# Side chains at the interface of an antibody and a ferredoxin domain

The target is a 2Fe-2S ferredoxin-type domain-containing protein from Burkholderiales, and the binder is an antibody Fv.

Target sequence: MSGTFTVRLQRPGADPLQFEAPADLPVLLAAERAGLTMESSCRNGTCRSCICFMDAGSVAYRIAWPGLSLDEKREGWILPCVAYATADLQLSLPL

Starting design: VH: EVQLVQSGAEVKKPGSSVKVSCKASGYNFLMYSVSWVRQAPGQGLEWMGEIITKAGIPYYAQKFQGRVTITADESTSTAYMELSSLRSEDTAVYYCARSRPFAGPMGYWGQGTLVTVSS VL: NFMLTQPHSVSESPGKTVTISCTRSSGSVGTNPVQWYQQRPGSAPTTVIYRGTYRHSGVPDRFSGSIDSSSNSASLTISGLKTEDEADYYCQSSDFDENVAVFGGGTKLTVL

A model of the two together, with the target as the first chain:
């Protein structure tokens, strides 16, 4: 089965969004293809401007050193600019 | 270390209002919500609502809609919960908690504020 | 919205294992993971389990959480029971679409 996952995103003051994220595309880029503008700067996992909460689901990183501590990863913080969905996701922006 | 320190106990008359404060420290206040949970004597926990601190946008449980106002002051890292038109049934311990937005998990709790409503 | 149903009380002897259940009436525990809180008498709640299965900081590994999608339930399991585990335990979950958190009614654990 090809790896395409459904992402649901909560944003303050706006209706929830839903978009599809291919397993081979970072979540941020999938959101942008669906017309969503997410905050980002470096897009390589170092500046943390794209950070959000993953309330449910899982992601993988294909870079050695994403800018998240082990504790942050366990709490559910993700960097959508370098995170690849491995399950359907429930995400929350802290903005 | 994350800390949430609440204002002191209050005794109120029916029909009045109460405003409880919750001063946060040890974390980035604008990256988390503050939720409010109450517990009447001998009863369970009851979620009242939250504020998305960066956006200044509150969400309320339906039961409290119209009587509760939740606010945050970014400059002092303090959240407030105000409950109006108090009744004896509002006697409870009121907790604030650092939570993830959109009714998310509550990771750290304040010490609680007893509000007693009596004639 | 939905309800979370817990047993009113459970009891077990020191050194044994107890499991506290939490059943969600509608919506999914898979997409709305369950938290567990411990509250000792006269104290604020503390967080034990986060996102269904993760222990919160400082929680001993004898506490574990699990999810059963087929029964739409979560469980808190405490092995090697100690007298200090005697407390009220609350499960909590959310409705992601309606921005509402709901607590179960609580379970009093007695360690005999």
């Amino acid at each position: 089965m090809s790896g395409t996952f459904t992402v649901r995103l909560q944003r303050p003051g706006a209706d929830p969004l839903q978009f599809e994220a291919p397993a081979d595309l970072p979540v941020l880029l999938a959101a942008e293809r669906a017309g969503l503008t997410m905050e980002s700067s470096c897009r390589n996992g170092t500046c943390r401007s794209c950070i959000c909460f993953m309330d449910a689901g899982s992601v993988a990183y294909r870079i050695a050193w994403p800018g998240l501590s082990l504790d942050e990863k366990r709490e559910g913080w993700i960097l959508p600019c370098v995170a690849y969905a491995t399950a359907d996701l429930q995400l929350s922006l802290p903005l | 270390e994350v800390q949430l320190v609440q204002s002191g106990a209050e005794v109120k008359k029916p029909g009045s209002s109460v405003k409880v404060s919750c001063k946060a420290s040890g974390y980035n206040f604008l990256m988390y919500s503050v939720s409010w949970v109450r517990q009447a004597p001998g009863q369970g926990l009851e979620w009242m609502g939250e504020i998305i601190t960066k956006a200044g946008i509150p969400y309320y449980a339906q039961k409290f809609q119209g009587r509760v106002t939740i606010t945050a002051d970014e400059s002092t890292s303090t959240a407030y919960m105000e409950l109006s038109s108090l009744r004896s049934e509002d006697t409870a311990v009121y907790y604030c908690a650092r939570s993830r937005p959109f009714a998310g998990p509550m990771g750290y709790w304040g010490q609680g504020t007893l509000v007693t409503v009596s004639s | 919205n939905f309800m979370l149903t817990q047993p009113h009380s459970v009891s077990e002897s020191p050194g044994k294992t107890v499991t506290i259940s939490c059943t969600r009436s509608s919506g999914s525990v898979g997409t709305n993971p369950v938290q567990w809180y411990q509250q000792r008498p006269g104290s604020a709640p503390t967080t034990v389990i986060y996102r269904g299965t993760y222990r919160h900081s400082g929680v001993p590994d004898r506490f574990s959480g699990s999810i059963d999608s087929s029964s739409n339930s979560a469980s808190l399991t405490i092995s090697g029971l100690k007298t200090e585990d005697e407390a009220d335990y609350y499960c909590q979950s959310s409705d992601f679409d309606e921005n509402v958190a709901v607590f179960g009614g609580g379970t009093k654990l007695t360690v005999l």

In the starting model, VH covers the target's aromatic pair Phe53 and Trp77, the nearby Glu75, and two loop segments, one bearing Pro12 and the other Pro94 and Leu95. VL meets the target's strand residues Arg8, Gln10, Asp55, Ala56 and Gln90, and reaches its helix at Arg74 and Glu75. Salt bridges join VH Arg98 to target Glu75 and VL Asp97 to target Arg8.

All structures and outcomes here are computed rather than measured, with each effect drawn from a comparison of predicted interfaces. Every round makes one mutation in the reference, the best design so far. Binder residues are marked VH or VL, and unmarked residues belong to the target. Numbering runs sequentially along each chain and follows no antibody scheme.

## The VL loops and the target's strands

Round 1 tests VL F96M, under which predicted binding is about the same. In CDR-L3, VL Phe96 rests against target Asp55 and Gln90 and hydrogen-bonds through its backbone to Gln10. Methionine loses the hydrogen bond but keeps both packing partners, which suggests that a long, flexible side chain can stand in for the ring. The reference keeps phenylalanine.

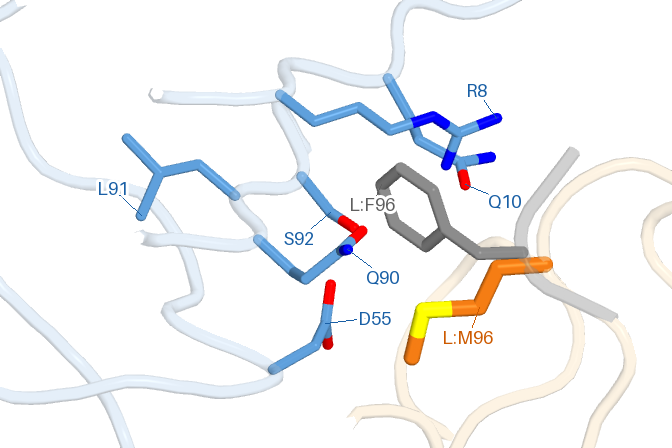
VL F96M is shown with the old side chain in gray, the new one in orange, and target Arg8, Gln10, Asp55, Gln90, Leu91 and Ser92 in blue. The close-ups each come from a single predicted structure, whose polar contacts are dashed; the text counts only contacts that most of the models share.

In round 2, VL N32Y leaves the Fv an equally good binder in the prediction. Neither asparagine nor tyrosine makes a lasting contact with the target from this CDR-L1 position. An aromatic ring presumably adds little without a surface to lie on, and the mutation is set aside.

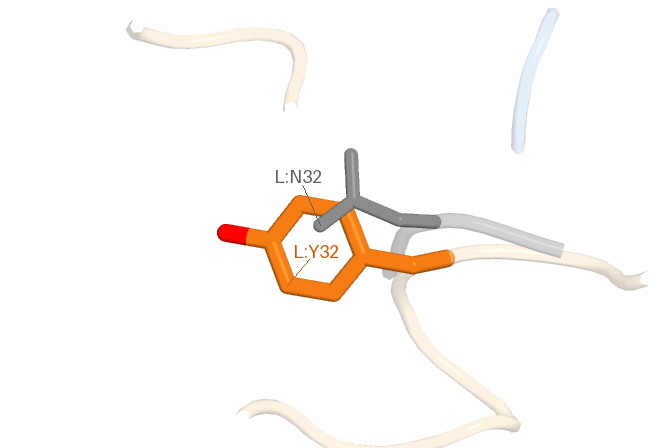
VL N32Y is shown, with no target residue near enough to draw.

## CDR-H2 and CDR-L1 at the margins

Round 3 flags VH K54G as a predicted gain in affinity. The CDR-H2 lysine lies against target Leu95, whereas glycine only grazes Pro94 and Leu95. Since direct contact shrinks, the contacts alone do not explain the gain. Removing the side chain may relieve crowding, or glycine may permit a backbone shape that suits the loop. This design becomes the reference.

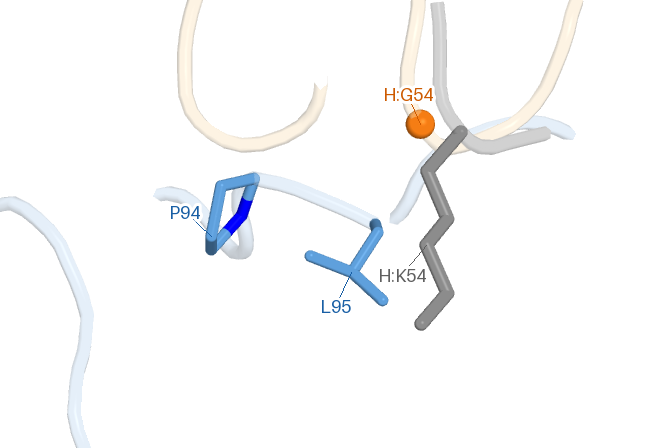
VH K54G is shown beside target Pro94 and Leu95.

VL T31S, in round 4, has no appreciable effect on modelled binding. Threonine and serine both just brush target Ala56 from CDR-L1, so the methyl group that distinguishes them seems to do little. The reference is unchanged.

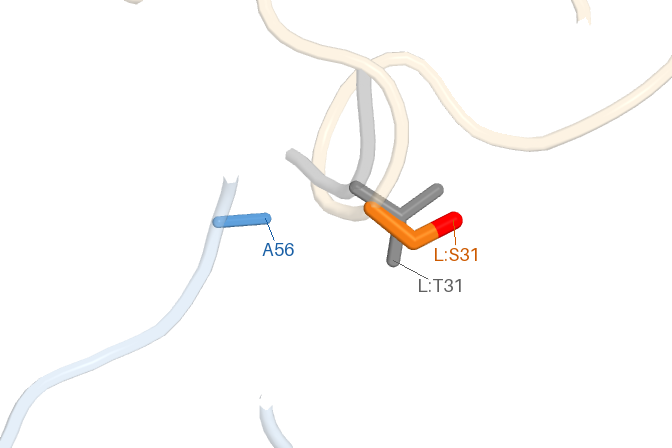
VL T31S is shown beside target Ala56.

## CDR-H3 and the target's Pro12 loop

Under VH F102T, in round 5, predicted binding is worse. VH Phe102 spreads across target Gln10, Arg11, Pro12 and Ser92, while threonine scarcely reaches Ser92. A hydrogen bond from VL Asn99 to Gln10 also disappears, although VL Arg55 gains a backbone hydrogen bond to Arg74. The likely cause is that a small, branched side chain cannot bridge two segments of the target as a broad ring does. Phenylalanine stays.

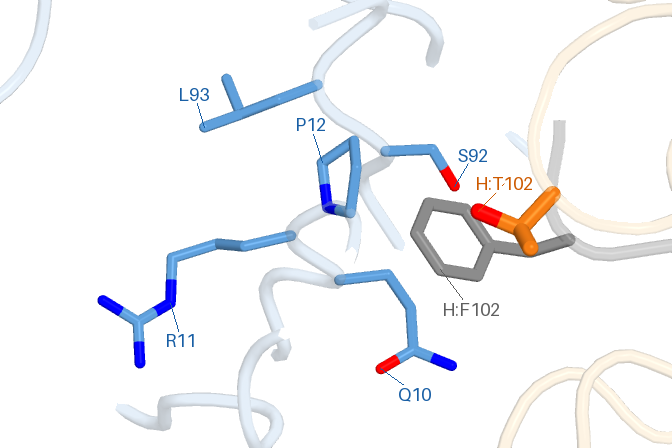
VH F102T is shown with target Gln10, Arg11, Pro12, Ser92 and Leu93.

## The rim of the site and CDR-L3

In round 6, VH L30N leaves the Fv with about the same computed affinity. Leucine and asparagine alike make only glancing contact with target Pro94 and Leu95 from CDR-H1. Elsewhere, VL Arg55 gains a backbone hydrogen bond to Arg74, and VH Tyr32 loses its packing against Glu75. Polarity appears to matter little for so lightly engaged a residue, and leucine is retained.

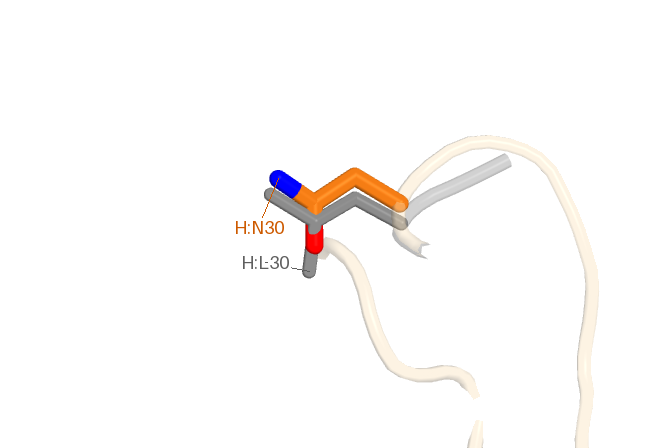
VH L30N is shown, with no target residue within drawing distance.

Round 7 marks VL G30Q as neutral for predicted affinity. The CDR-L1 glycine skims target Ala56, and glutamine does no more despite its length. The added amide finds no steady partner on the target, and the reference stands.

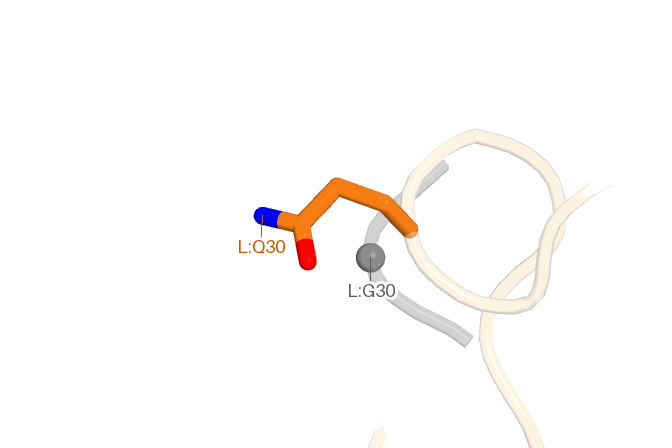
VL G30Q is shown, with no target residue close enough to appear.

VL F96Q, in round 8, makes no real difference to modelled binding. Glutamine preserves the backbone hydrogen bond to target Gln10 and replaces the ring's packing against Asp55 and Gln90 with a hydrogen bond to Asp55. VH Pro101 meanwhile loses contact with Pro94. A polar interaction may compensate for lost packing here, provided that the side chain is long enough to reach. The mutation is not carried forward.

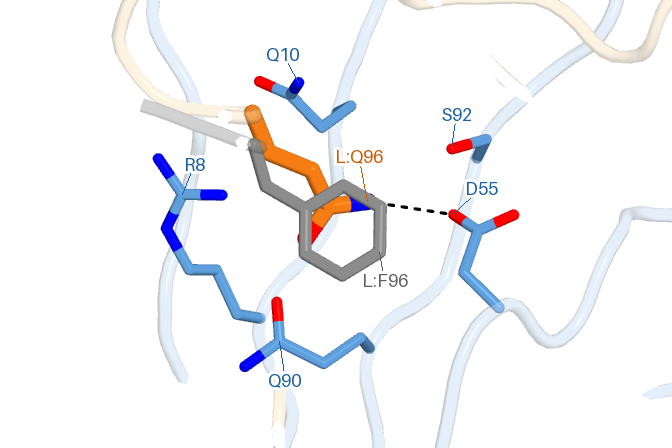
VL F96Q is shown with target Arg8, Gln10, Asp55, Gln90 and Ser92.

## The aromatic patch and the loops facing CDR-H2

With VH R100I, in round 9, predicted binding is essentially unaffected. The CDR-H3 arginine lies against target Phe53 and Glu75 and hydrogen-bonds to the Glu75 backbone. Isoleucine keeps the packing without that bond. VH Ile57 now meets Gly13, VL Arg51 meets Glu75, and the VL Thr31 backbone bonds to Gln90, while VL Pro33 leaves Ala56. Arginine's charge and hydrogen bond thus look replaceable, although the reference does not change.

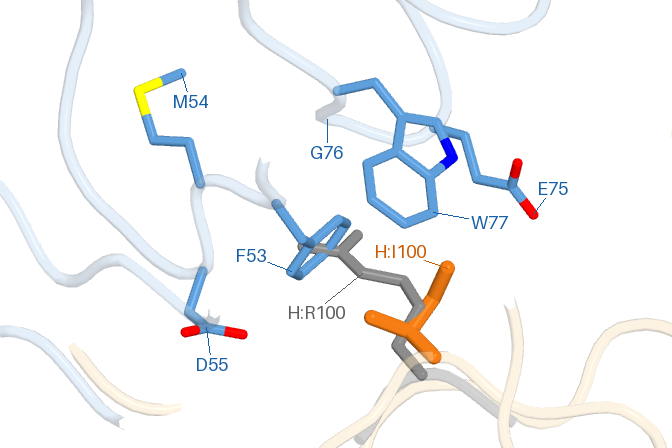
VH R100I is shown with target Phe53, Met54, Asp55, Glu75, Gly76 and Trp77.

In round 10, VH G54T leaves the Fv a weaker binder in the model. Threonine restores packing against target Leu95, but VH Ala55 and VH Ile57 both come away from Pro12, and VH Tyr59 loses its hydrogen bond to the Gly13 backbone. VL Arg51 gains one to the Lys73 backbone. Lysine and threonine both press against Leu95 and both fare worse than glycine, so a side chain here may hinder the seating of CDR-H2. Glycine remains.

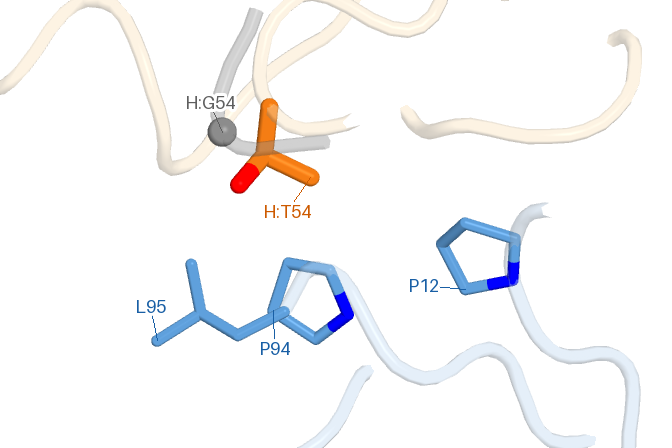
VH G54T is shown with target Pro12, Pro94 and Leu95.

Round 11 registers VH I52M as making little change to expected affinity. Methionine covers target Pro12 from CDR-H2 much as isoleucine does. The hydrogen bonds from VH Tyr59 to Gly13 and from VL Asn99 to Gln10 are lost, as is the packing of VH Arg100 against Glu75, all without evident cost. Either nonpolar side chain seems adequate against the proline ring, and the reference keeps isoleucine.

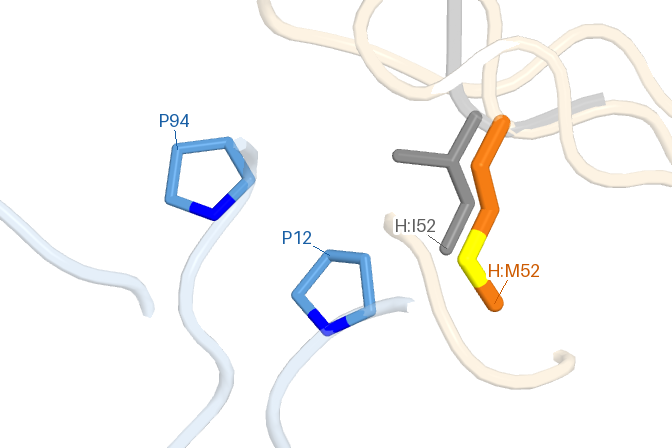
VH I52M is shown beside target Pro12 and Pro94.

VH R100T, in round 12, improves predicted binding. Threonine still contacts target Phe53 and Glu75 but gives up the hydrogen bond to the Glu75 backbone. Its neighbours gain contacts, VH Pro101 with Trp77 and VH Pro105 with Phe53, and the VL Thr31 backbone bonds to Gln90. In exchange, VH Met31 parts from Pro94 and VH Tyr32 from Phe53. Because isoleucine brings no gain, removing the charge is unlikely to be the whole explanation. The smaller threonine may let CDR-H3 settle closer to the aromatic pair. The mutation joins VH K54G in the reference.

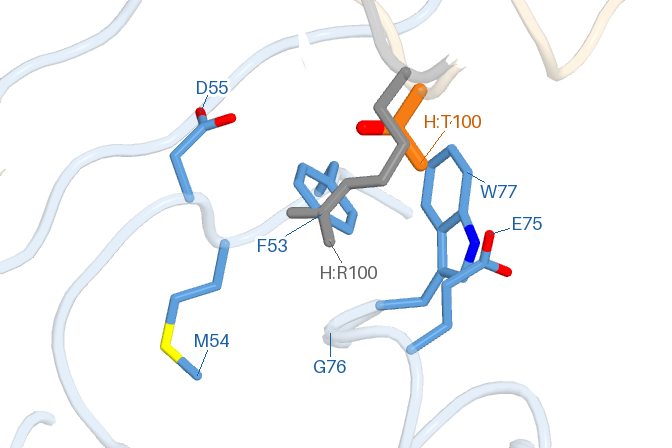
VH R100T is shown with target Phe53, Met54, Asp55, Glu75, Gly76 and Trp77.

Under VH T100P, in round 13, computed binding is better. Proline keeps target Phe53 and Glu75 and adds Trp77, although VL Tyr50 loses a hydrogen bond to the Arg74 backbone. Proline rings often sit well on aromatic faces, and they also restrict backbone motion. Either property could help a compact residue fit this patch. The new reference carries VH Pro100.

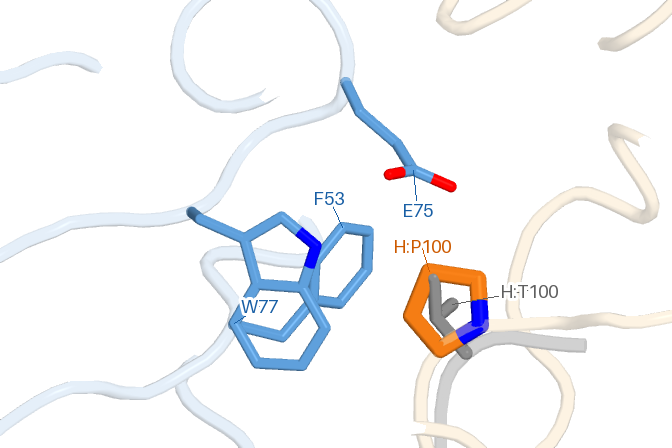
VH T100P is shown with target Phe53, Glu75 and Trp77.

In round 14, VH P101I is predicted to leave the Fv a far weaker binder. VH Pro101 contacts target Phe53, Trp77, Ser92 and Pro94. Isoleucine lies against Ser92, Leu93 and Pro94, abandoning both aromatic residues. VH Met31 also loses Ile51 and VH Ile52 loses Pro94, while VL Asn99 gains a hydrogen bond to Gln10. Hydrophobicity is apparently not enough here, and proline's shape probably holds the loop on the aromatic patch. The mutation is discarded.

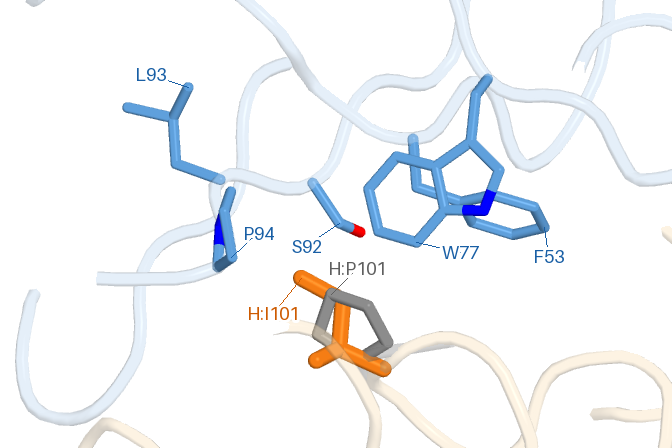
VH P101I is shown with target Phe53, Trp77, Ser92, Leu93 and Pro94.

Round 15 flags VH I52N as a predicted loss of affinity. In the current reference, isoleucine packs against both target Pro12 and Pro94. Asparagine keeps the first contact and trades the second for a hydrogen bond to the Pro94 backbone. VL Pro33 gains contact with Asp55, and VL Tyr50 bonds to the Glu75 backbone. An amide placed between two prolines must shed water, and its new bond may not repay that cost and the lost packing. This reading also fits the earlier tolerance of methionine. Isoleucine stays.

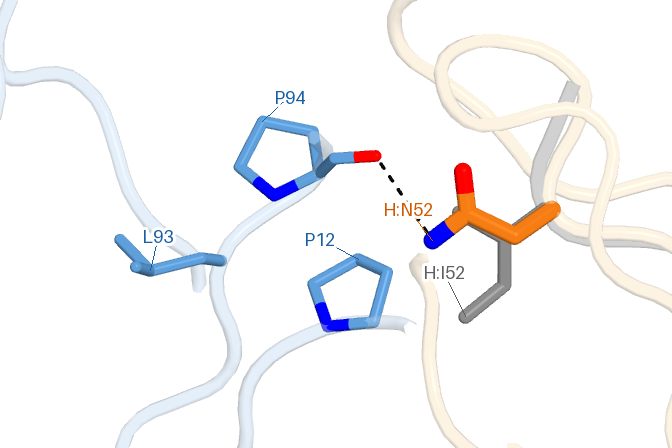
VH I52N is shown with target Pro12, Leu93 and Pro94.

## VL around the target's Gln90

VL F96S, in round 16, weakens modelled binding. By now the ring lies against target Arg8, Gln10, Asp55, Gln90 and Leu91, with the backbone bonded to Gln10. Serine lacks that bond and only skirts Arg8, Gln10 and Gln90. VH Pro100 also loses Glu75, VH Pro101 loses Phe53, and VL Thr31 loses its bond to Gln90. New contacts from VL Pro33 to Ala56 and from VL Tyr50 to the Arg74 and Glu75 backbones do not appear to compensate. Taken with methionine and glutamine, which were tested on earlier references, this suggests that reach matters more than aromaticity. Phenylalanine is kept.

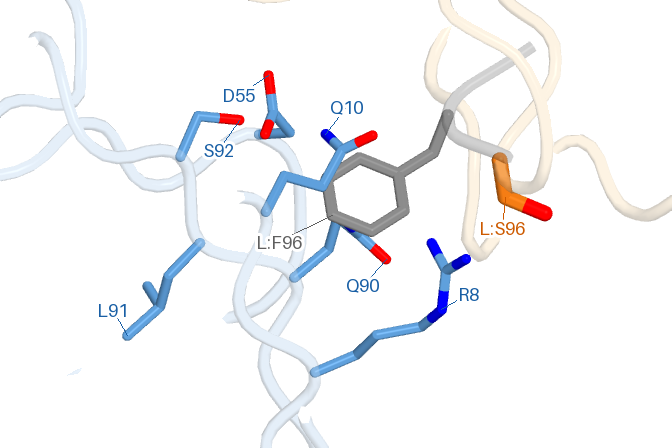
VL F96S is shown with target Arg8, Gln10, Asp55, Gln90, Leu91 and Ser92.

Under VL T31Q, in round 17, expected binding stays about level. Both residues hydrogen-bond to target Gln90 through their own backbone, which plausibly explains why the side chain can vary. The reference retains threonine.

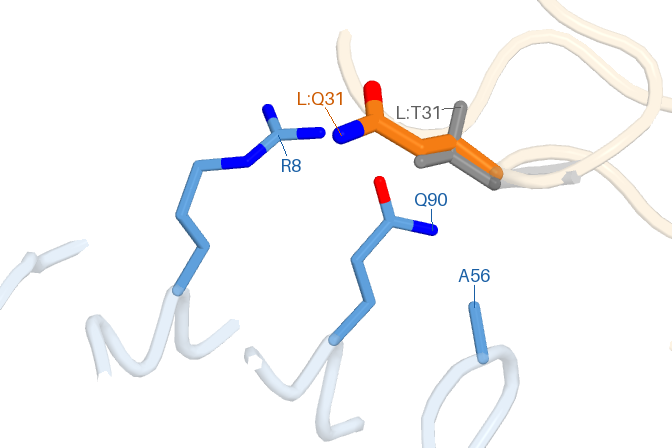
VL T31Q is shown with target Arg8, Ala56 and Gln90.

## CDR-H1 beside the target's Trp77

In round 18, VH M31S leaves the Fv a far weaker binder by prediction. VH Met31 lies against target Ile51 and Trp77, a nonpolar surface well suited to a flexible, sulfur-containing side chain. The serine variant cannot be placed reliably on the target, so its contacts are unknown. A short, polar residue probably fails to cover that surface, but this is inferred from the reference alone. Methionine is retained.

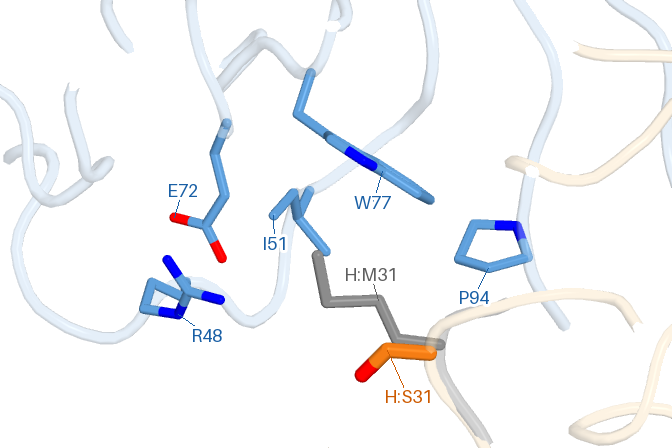
VH M31S is laid onto the reference's pose, with target Arg48, Ile51, Glu72, Trp77 and Pro94.

## The whole interface

The best design is the reference established in round 13. It differs from the start by VH K54G and VH R100P, the latter reached by way of threonine. Its interface is modelled with confidence, and its predicted binding is far better than that of the starting design.

Final design: VH: EVQLVQSGAEVKKPGSSVKVSCKASGYNFLMYSVSWVRQAPGQGLEWMGEIITGAGIPYYAQKFQGRVTITADESTSTAYMELSSLRSEDTAVYYCARSPPFAGPMGYWGQGTLVTVSS VL: NFMLTQPHSVSESPGKTVTISCTRSSGSVGTNPVQWYQQRPGSAPTTVIYRGTYRHSGVPDRFSGSIDSSSNSASLTISGLKTEDEADYYCQSSDFDENVAVFGGGTKLTVL

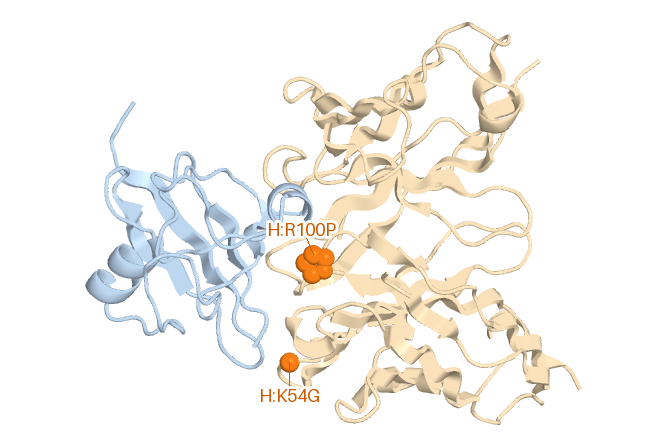
The final complex is shown with the target in pale blue, the binder in pale orange, and the side chains that differ from the start as orange spheres.

The predictions favor close, largely nonpolar packing around target Phe53 and Trp77. Compact prolines suit VH 100 and VH 101, and VH Met31 supplies a long side chain that reaches Ile51 and Trp77. At the target's Pro12 loop, they favor the broad ring of VH Phe102 and a nonpolar residue at VH 52, with glycine nearby at VH 54. On the strands, VL 96 does best with a side chain long enough to reach Asp55. The salt bridges from VH Arg98 to Glu75 and from VL Asp97 to Arg8 are present in both the starting and final models, though neither is tested by mutation.

The predictions disfavor small polar replacements at VH 31, VH 52, VH 102 and VL 96, isoleucine at VH 101, and lysine or threonine at VH 54. The substitutions tried at VH 30 and VL 30 to 32 make little difference. On this target, the models reward the close fit of the central loops more than extra bulk at the rim or an added hydrogen bond.